The target is a DUF2799 domain-containing protein from Dickeya.

Target sequence: MTKVMVLTALILSLTGCQTAPDITCNNDGNRFWYEAGYNDATSGAIVKDNETLSEWSGRPEIDRHAYLAGYRAGQMELCHTDTLANWGSSGKPFPSGCDSVQDTEKLRKIWQSAIDQTHISAKS

Starting nanobody, numbered sequentially rather than by an antibody scheme: QVQLQESGGGLVQAGGSLRLSCAASGSTSRIFVMGWYRQAPGKEREFVAGIYNPGYTNYADSVKGRFTISRDNDTVYLQMNSLKPEDTAVYYCAASKRMVRISGLDYDYWGQGTQVTVSS

Structure prediction before any mutation:
Amino acid sequence: MTKVMVLTALILSLTGCQTAPDITCNNDGNRFWYEAGYNDATSGAIVKDNETLSEWSGRPEIDRHAYLAGYRAGQMELCHTDTLANWGSSGKPFPSGCDSVQDTEKLRKIWQSAIDQTHISAKS
Amino acid sequence: QVQLQESGGGLVQAGGSLRLSCAASGSTSRIFVMGWYRQAPGKEREFVAGIYNPGYTNYADSVKGRFTISRDNDTVYLQMNSLKPEDTAVYYCAASKRMVRISGLDYDYWGQGTQVTVSS
């Protein structure tokens, strides 16, 4: 049970251990890039190229596969009718990650309807 | 909306130590990066240290080896050792839910600042 003690200590302790069920504890780079992609997608940002990822993180090596996996997971979470209605009601531009999903036309209509309500409010 | 509150500033003699804390409140569930900046009178705000989830860190060259950033959930800390008079500044906590430029001012949320004064 030495693994269990080490895992508990590491997040304490390493993640493959306690908090990241699919990622090993000694692969913090994979988890970092996955979360970077997830956060970019759910923030409505366009996917970043490797030069931008390196510059913004201050790290010369990029795990692009992990970044894209996270980005896709964020797309799956963000690109829904109720989420995009709220997005539009907040006045935010249509998220770049939702341009490439299968239902993008439906989602854009939902978002557009909500954003138009903010224009009506602004005219008063 | 995320609110940031710094604490732990004060007056200390050169060579001494201080530990700053910054607590995030509000909608904090997806804070990706937190950082510390400082601004001395008559100078531009400058990057001190940043910490990404899950714990990757970066430091300004001027503080490497003396300052340590750490994070516990929604609270970020800055342990400042071997303090010098040139470390005197208002220290600001910053946070973002997205990837931001490490040395830029792109952070979405900022605290009110806490004064650190190092006397010679």

All structures and binding effects described here are computed predictions, and none has been measured.

## Candidate 1: CDR2

The first edit is Tyr52 to Phe. Tyr52 has no assignable contacts, because the starting nanobody cannot be placed reliably on the target. Predicted affinity rises sharply, and this candidate becomes the running best. Phe52 rests against target Phe32 and Ser57. The edit removes only a hydroxyl, which suggests that this site suits an aromatic ring without a polar tip.

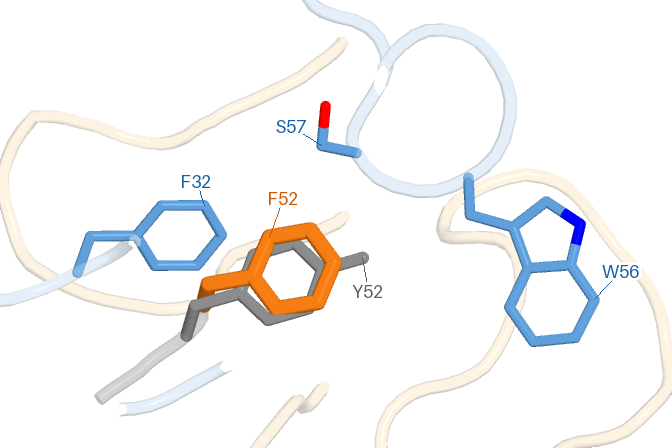
Tyr52 to Phe near target Phe32, Trp56 and Ser57, with the old side chain gray, the new one orange and target residues blue. Dashes in these pictures mark polar contacts in a single prediction; the discussion ignores those that don't recur across predictions.

## Candidate 2: CDR2

The edit is Pro54 to Phe, at a residue with no consistent target contact. The result is a much poorer predicted binder, with no dependable binding position. The contacts offer no explanation, though replacing proline may loosen the loop.

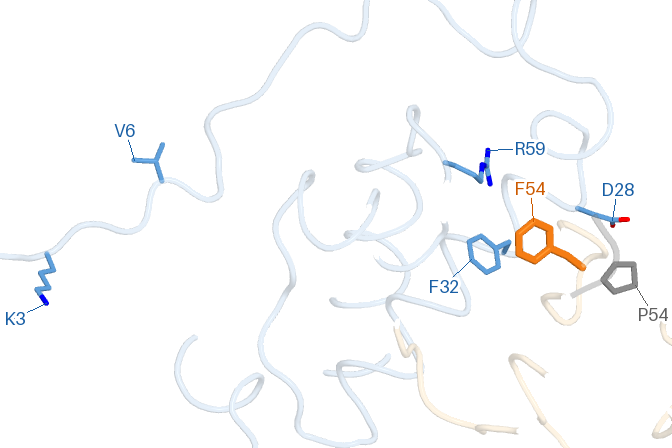
Pro54 to Phe, shown with target Asp28, Phe32 and Arg59.

## Candidate 3: CDR3

Binder Arg101 forms a salt bridge with target Glu55 and lies against Trp56. With Arg101 to Trp, predicted affinity falls steeply and the binding mode becomes uncertain. Tryptophan offers a broad packing surface but no positive charge, so losing the salt bridge is a likely cause.

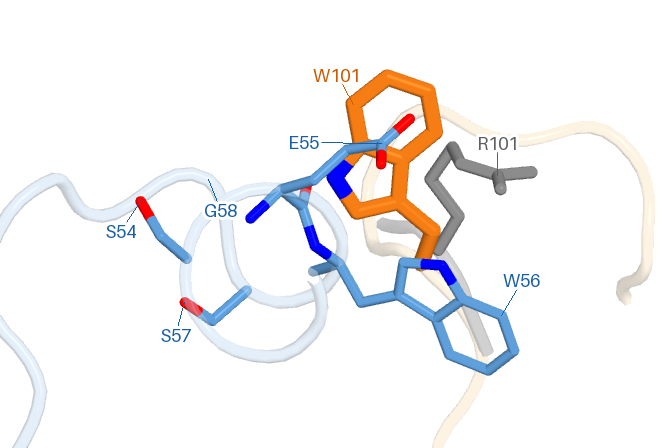
Arg101 to Trp, overlaid on the earlier pose beside target Glu55 and Trp56.

## Candidate 4: CDR2

This candidate combines Tyr56 to Asn with Asn58 to Asp. Binder Tyr56 sits against target Phe32 and Arg59, while Asn58 only grazes target Gly58. Predicted affinity falls by a wide margin, and no clear placement emerges. Losing the tyrosine ring could be responsible, but its effect cannot be separated from that of the added negative charge.

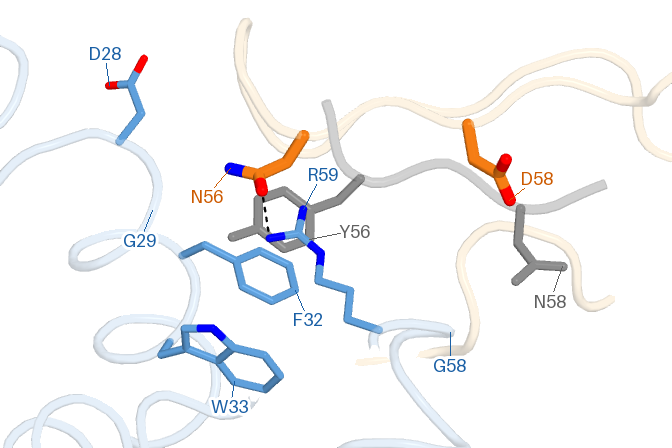
Tyr56 to Asn and Asn58 to Asp, with target Phe32, Gly58 and Arg59.

## Candidate 5: CDR2

The edits are Phe52 to Trp and Pro54 to Phe. Binder Phe52 contacts target Phe32 and Ser57, and Pro54 has no stable partner. Together they give a better predicted binder, which becomes the running best.

Trp52 keeps both contacts and adds a hydrogen bond to the backbone of target Ser57, something a phenyl ring cannot donate. Phe54 covers helical target residues Asp28, Arg31 and Phe32. Elsewhere, binder Arg98 gains contact with target Ser43, and Met99 with Asp40. Backbone hydrogen bonds from binder Gly55 to target Arg59 and from Met99 to Asn39 disappear.

Pro54 to Phe alone was unfavorable, so its value appears to depend on its neighbor. Phe52 to Trp is not tested alone, and the gain belongs to the pair.

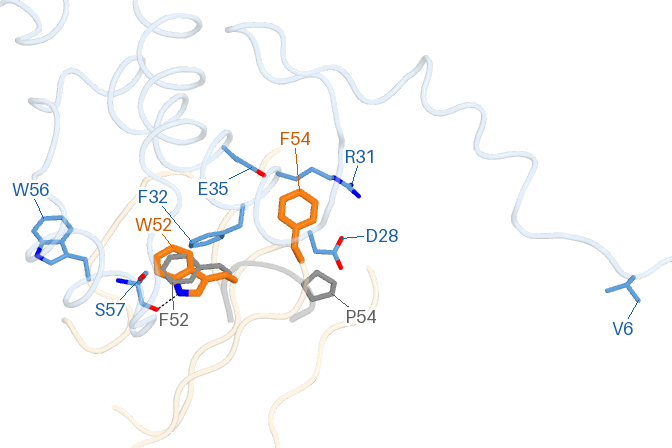
Phe52 to Trp and Pro54 to Phe, with target Asp28, Arg31, Phe32 and Ser57.

## Candidate 6: CDR2

Next comes Phe54 to Leu, replacing the ring that covers target Asp28, Arg31 and Phe32. This is a far poorer predicted binder, and its position on the target is unresolved. Leucine is hydrophobic but smaller and branched, so with Trp52 present the site probably needs a flat aromatic face.

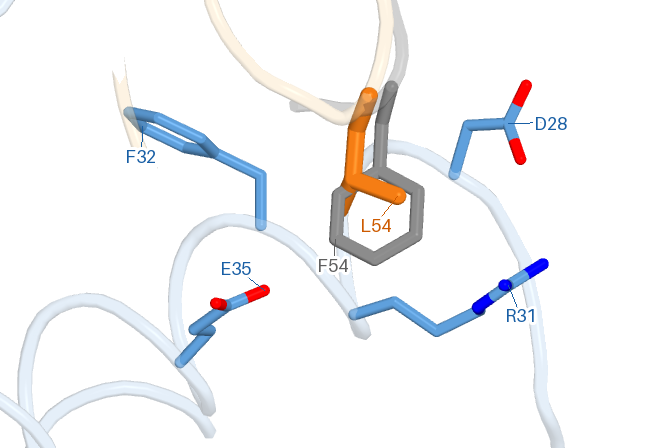
Phe54 to Leu, overlaid on the earlier pose with target Asp28, Arg31, Phe32 and Glu35.

## Candidate 7: CDR1

Binder Arg30 makes only marginal contact with target Glu35 and Tyr38, and the edit is Arg30 to Phe. A large fall in predicted affinity follows, with no reliable placement. Such light contacts do not account for the size of the effect. A flexible, positively charged side chain may suit the surroundings of Glu35 better than a rigid, nonpolar ring.

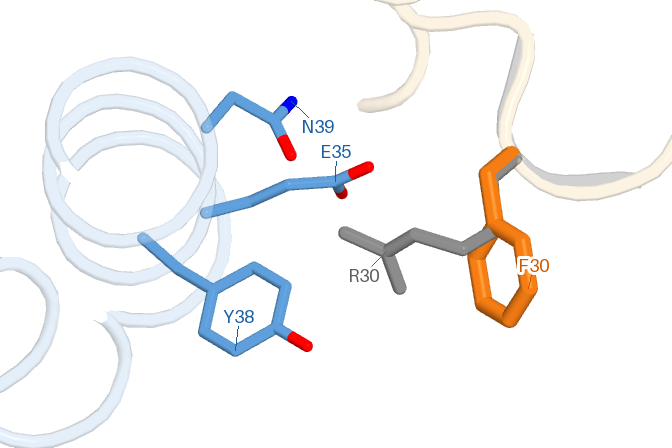
Arg30 to Phe, overlaid on the earlier pose near target Glu35, Tyr38 and Asn39.

## Candidate 8: CDR3

The edit Met99 to Phe changes a side chain that lies against target Asp40, Trp56 and Ser57. Predicted affinity rises, and the candidate takes over as the running best. Phe99 retains those contacts and also reaches target Ala36, Lys48 and Leu53. The ring likely fills the space between these helical and loop residues more completely than the slender methionine, covering more nonpolar surface.

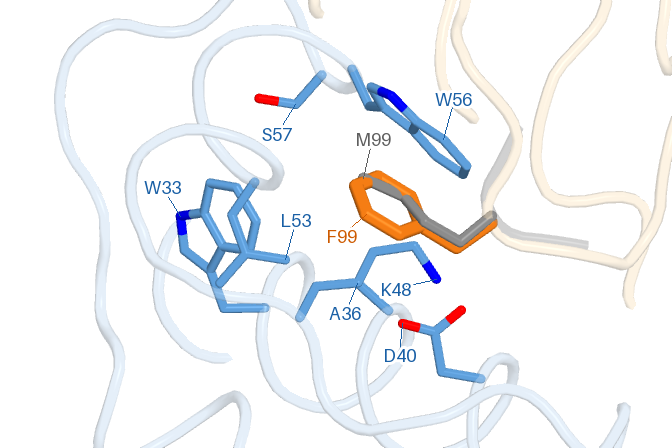
Met99 to Phe among target Ala36, Asp40, Lys48, Leu53, Trp56 and Ser57.

## Candidate 9: CDR2

Binder Trp52 contacts target Phe32 and Ser57 and hydrogen bonds to the Ser57 backbone. Trp52 to Tyr yields a much poorer predicted binder without a well-defined pose. The loss of the indole hydrogen bond is probably not the whole reason, since phenylalanine also lacks it and supported a pose earlier. As in the starting design, the tyrosine hydroxyl may be poorly accommodated.

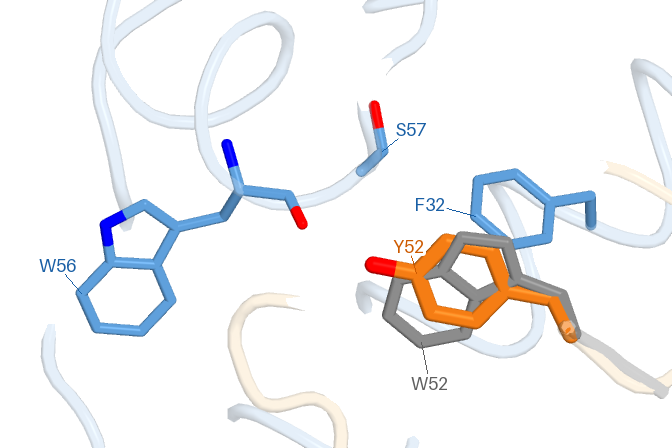
Trp52 to Tyr, overlaid on the earlier pose with target Phe32, Trp56 and Ser57.

## Candidate 10: CDR2

The edit is Asn58 to Tyr, where the binder just brushes Gly58 in a target loop. Predicted affinity is essentially unchanged, and the running best keeps Asn58. Tyr58 does settle against that glycine, but this peripheral contact apparently adds little.

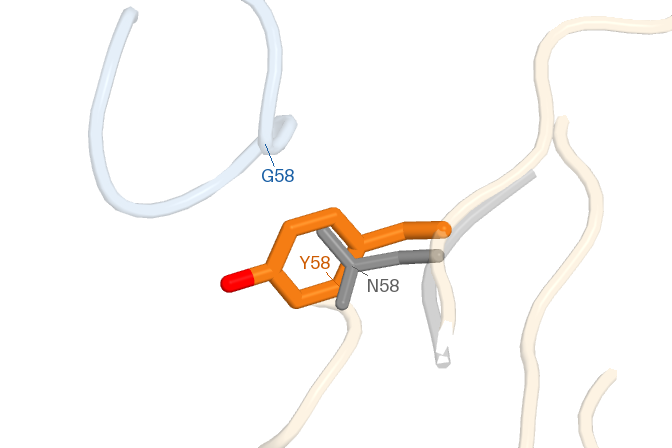
Asn58 to Tyr beside target Gly58.

## Candidate 11: CDR3

Binder Val100 has only slight contact with target Trp56. After Val100 to Lys, predicted affinity falls sharply. Lys100 touches Trp56 just as lightly, and the contacts that change lie elsewhere. Binder Asn58 gains a hydrogen bond to the backbone of target Gly58, and the Phe99 backbone gains one to target Asn39. Binder Tyr56 loses its bond to the backbone of target Gly29, and Phe99 loses contact with Asp40.

These exchanges do not clearly explain the fall. The branched valine may help shape the loop between Phe99 and Arg101.

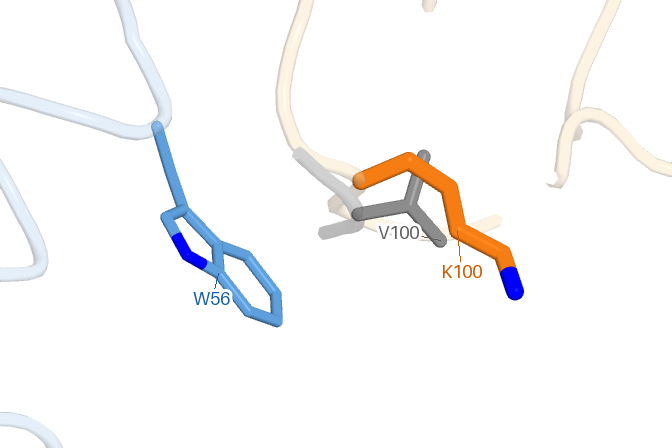
Val100 to Lys next to target Trp56.

## Candidate 12: CDR3

Arg101 to Tyr replaces the residue that lies along target Glu55 and Trp56 and forms a salt bridge with Glu55. The candidate is a far poorer predicted binder and has no settled pose. Both aromatic replacements at this position now give the same result, supporting the inference that a ring cannot substitute for the charge pair.

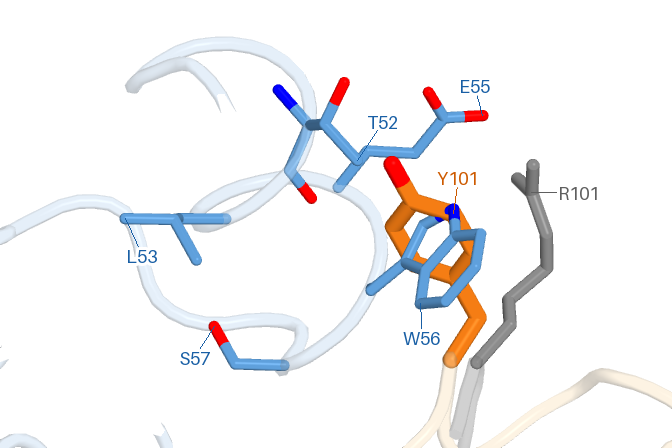
Arg101 to Tyr, overlaid on the earlier pose with target Glu55, Trp56 and Ser57.

## Candidate 13: CDR1 and CDR2

The binder edits are Phe32 to Asn and Phe54 to Lys. The binder's Phe32 contacts the target's Phe32, Glu35 and Ala36, while Phe54 covers target Asp28, Arg31, Phe32 and Glu35. Predicted affinity falls heavily, leaving the placement uncertain. Removing two rings from around the target's Phe32 probably costs more packing than the polar replacements can repay, even with acidic residues near the lysine. Neither edit can be blamed individually.

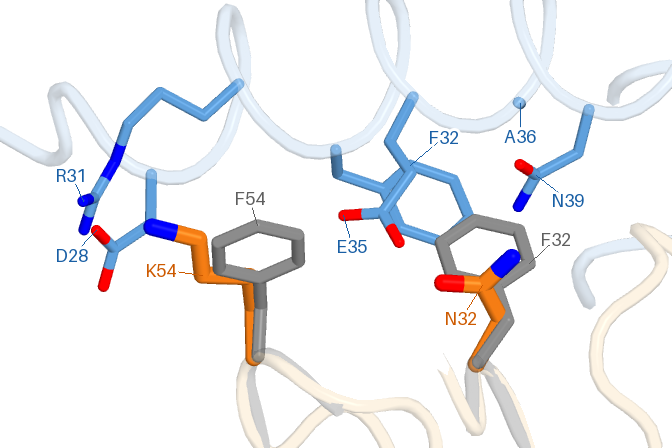
Binder Phe32 to Asn and Phe54 to Lys, overlaid on the earlier pose with target Asp28, Arg31, Phe32, Glu35 and Ala36.

## Candidate 14: CDR3

This candidate pairs Phe99 to Lys with Ile102 to Arg. Binder Phe99 contacts target Ala36, Asp40, Lys48, Leu53, Trp56 and Ser57, and Ile102 shares a backbone-to-backbone hydrogen bond with Trp56. The outcome is a much poorer predicted binder that cannot be positioned with confidence. A charge in the partly nonpolar site of Phe99 is a plausible cause, whereas arginine could in principle keep the backbone bond. The two effects remain unseparated.

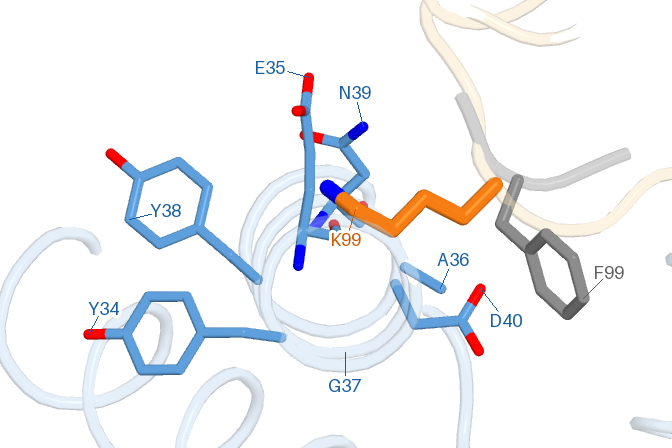
Phe99 to Lys, overlaid on the earlier pose near target Ala36, Asn39 and Asp40.

## Candidate 15: CDR3

The edit is Arg98 to Asn, at a residue that rests on target Ser43. Predicted affinity falls markedly, with no convincing pose. That contact alone hardly explains the loss, although the shorter, neutral asparagine may lack useful reach or charge.

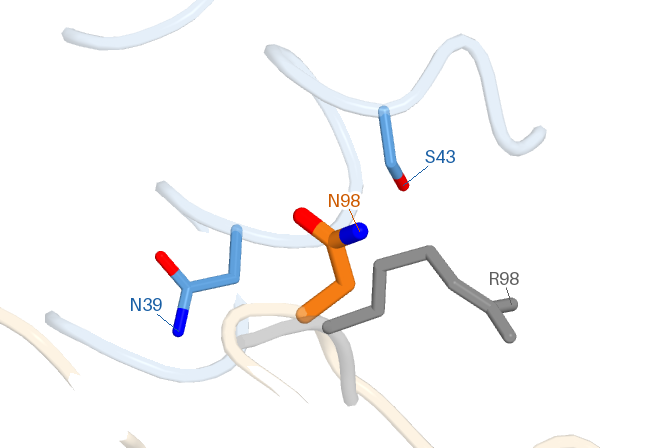
Arg98 to Asn, overlaid on the earlier pose with target Asn39 and Ser43.

## The resulting design

Candidate 8 is the best overall, differing from the start by Tyr52 to Trp, Pro54 to Phe and Met99 to Phe. It is a far better predicted binder than the starting nanobody, and its interface is modelled with confidence.

Final sequence: QVQLQESGGGLVQAGGSLRLSCAASGSTSRIFVMGWYRQAPGKEREFVAGIWNFGYTNYADSVKGRFTISRDNDTVYLQMNSLKPEDTAVYYCAASKRFVRISGLDYDYWGQGTQVTVSS

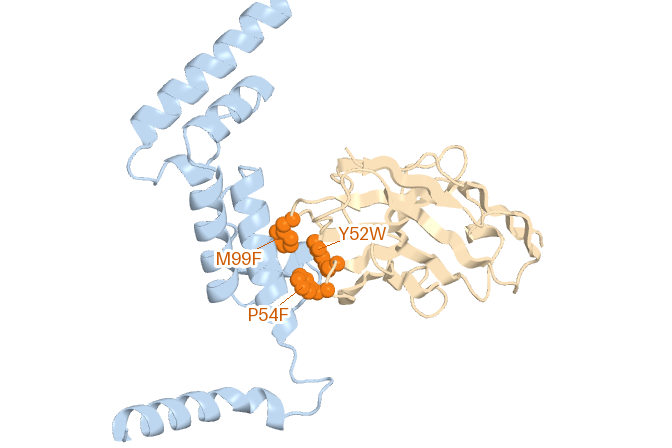
The final complex, with the target pale blue, the binder pale orange and side chains that differ from the start as orange spheres.

## What the predictions favor

The predictions favor aromatic packing on two neighboring, mostly helical patches. Binder Phe32, Trp52, Phe54 and Tyr56 surround the target's Phe32, with Trp52 also hydrogen bonding to the backbone of target Ser57. Phe54 is favored together with Trp52, but not alongside Phe52. At the second patch, binder position 99 favors a phenyl ring spanning target Ala36, Leu53 and Trp56.

Polar contacts complete the modelled interface. Binder position 101 favors arginine for its salt bridge with target Glu55. Binder Arg30 lies against target Tyr38 and hydrogen bonds to Asn39, and Asn53 bonds to target Glu35. The backbones of binder Lys97 and Ile102 bond to target Asn39 and Trp56, respectively.

In the binder, the predictions disfavor tyrosine at 52, leucine at 54, aromatic rings at 30 and 101, and the tested edit pairs that trade interface rings for polar or charged side chains. They also favor retaining Arg98 and Val100 despite their limited contacts, while position 58 accepts asparagine or tyrosine about equally.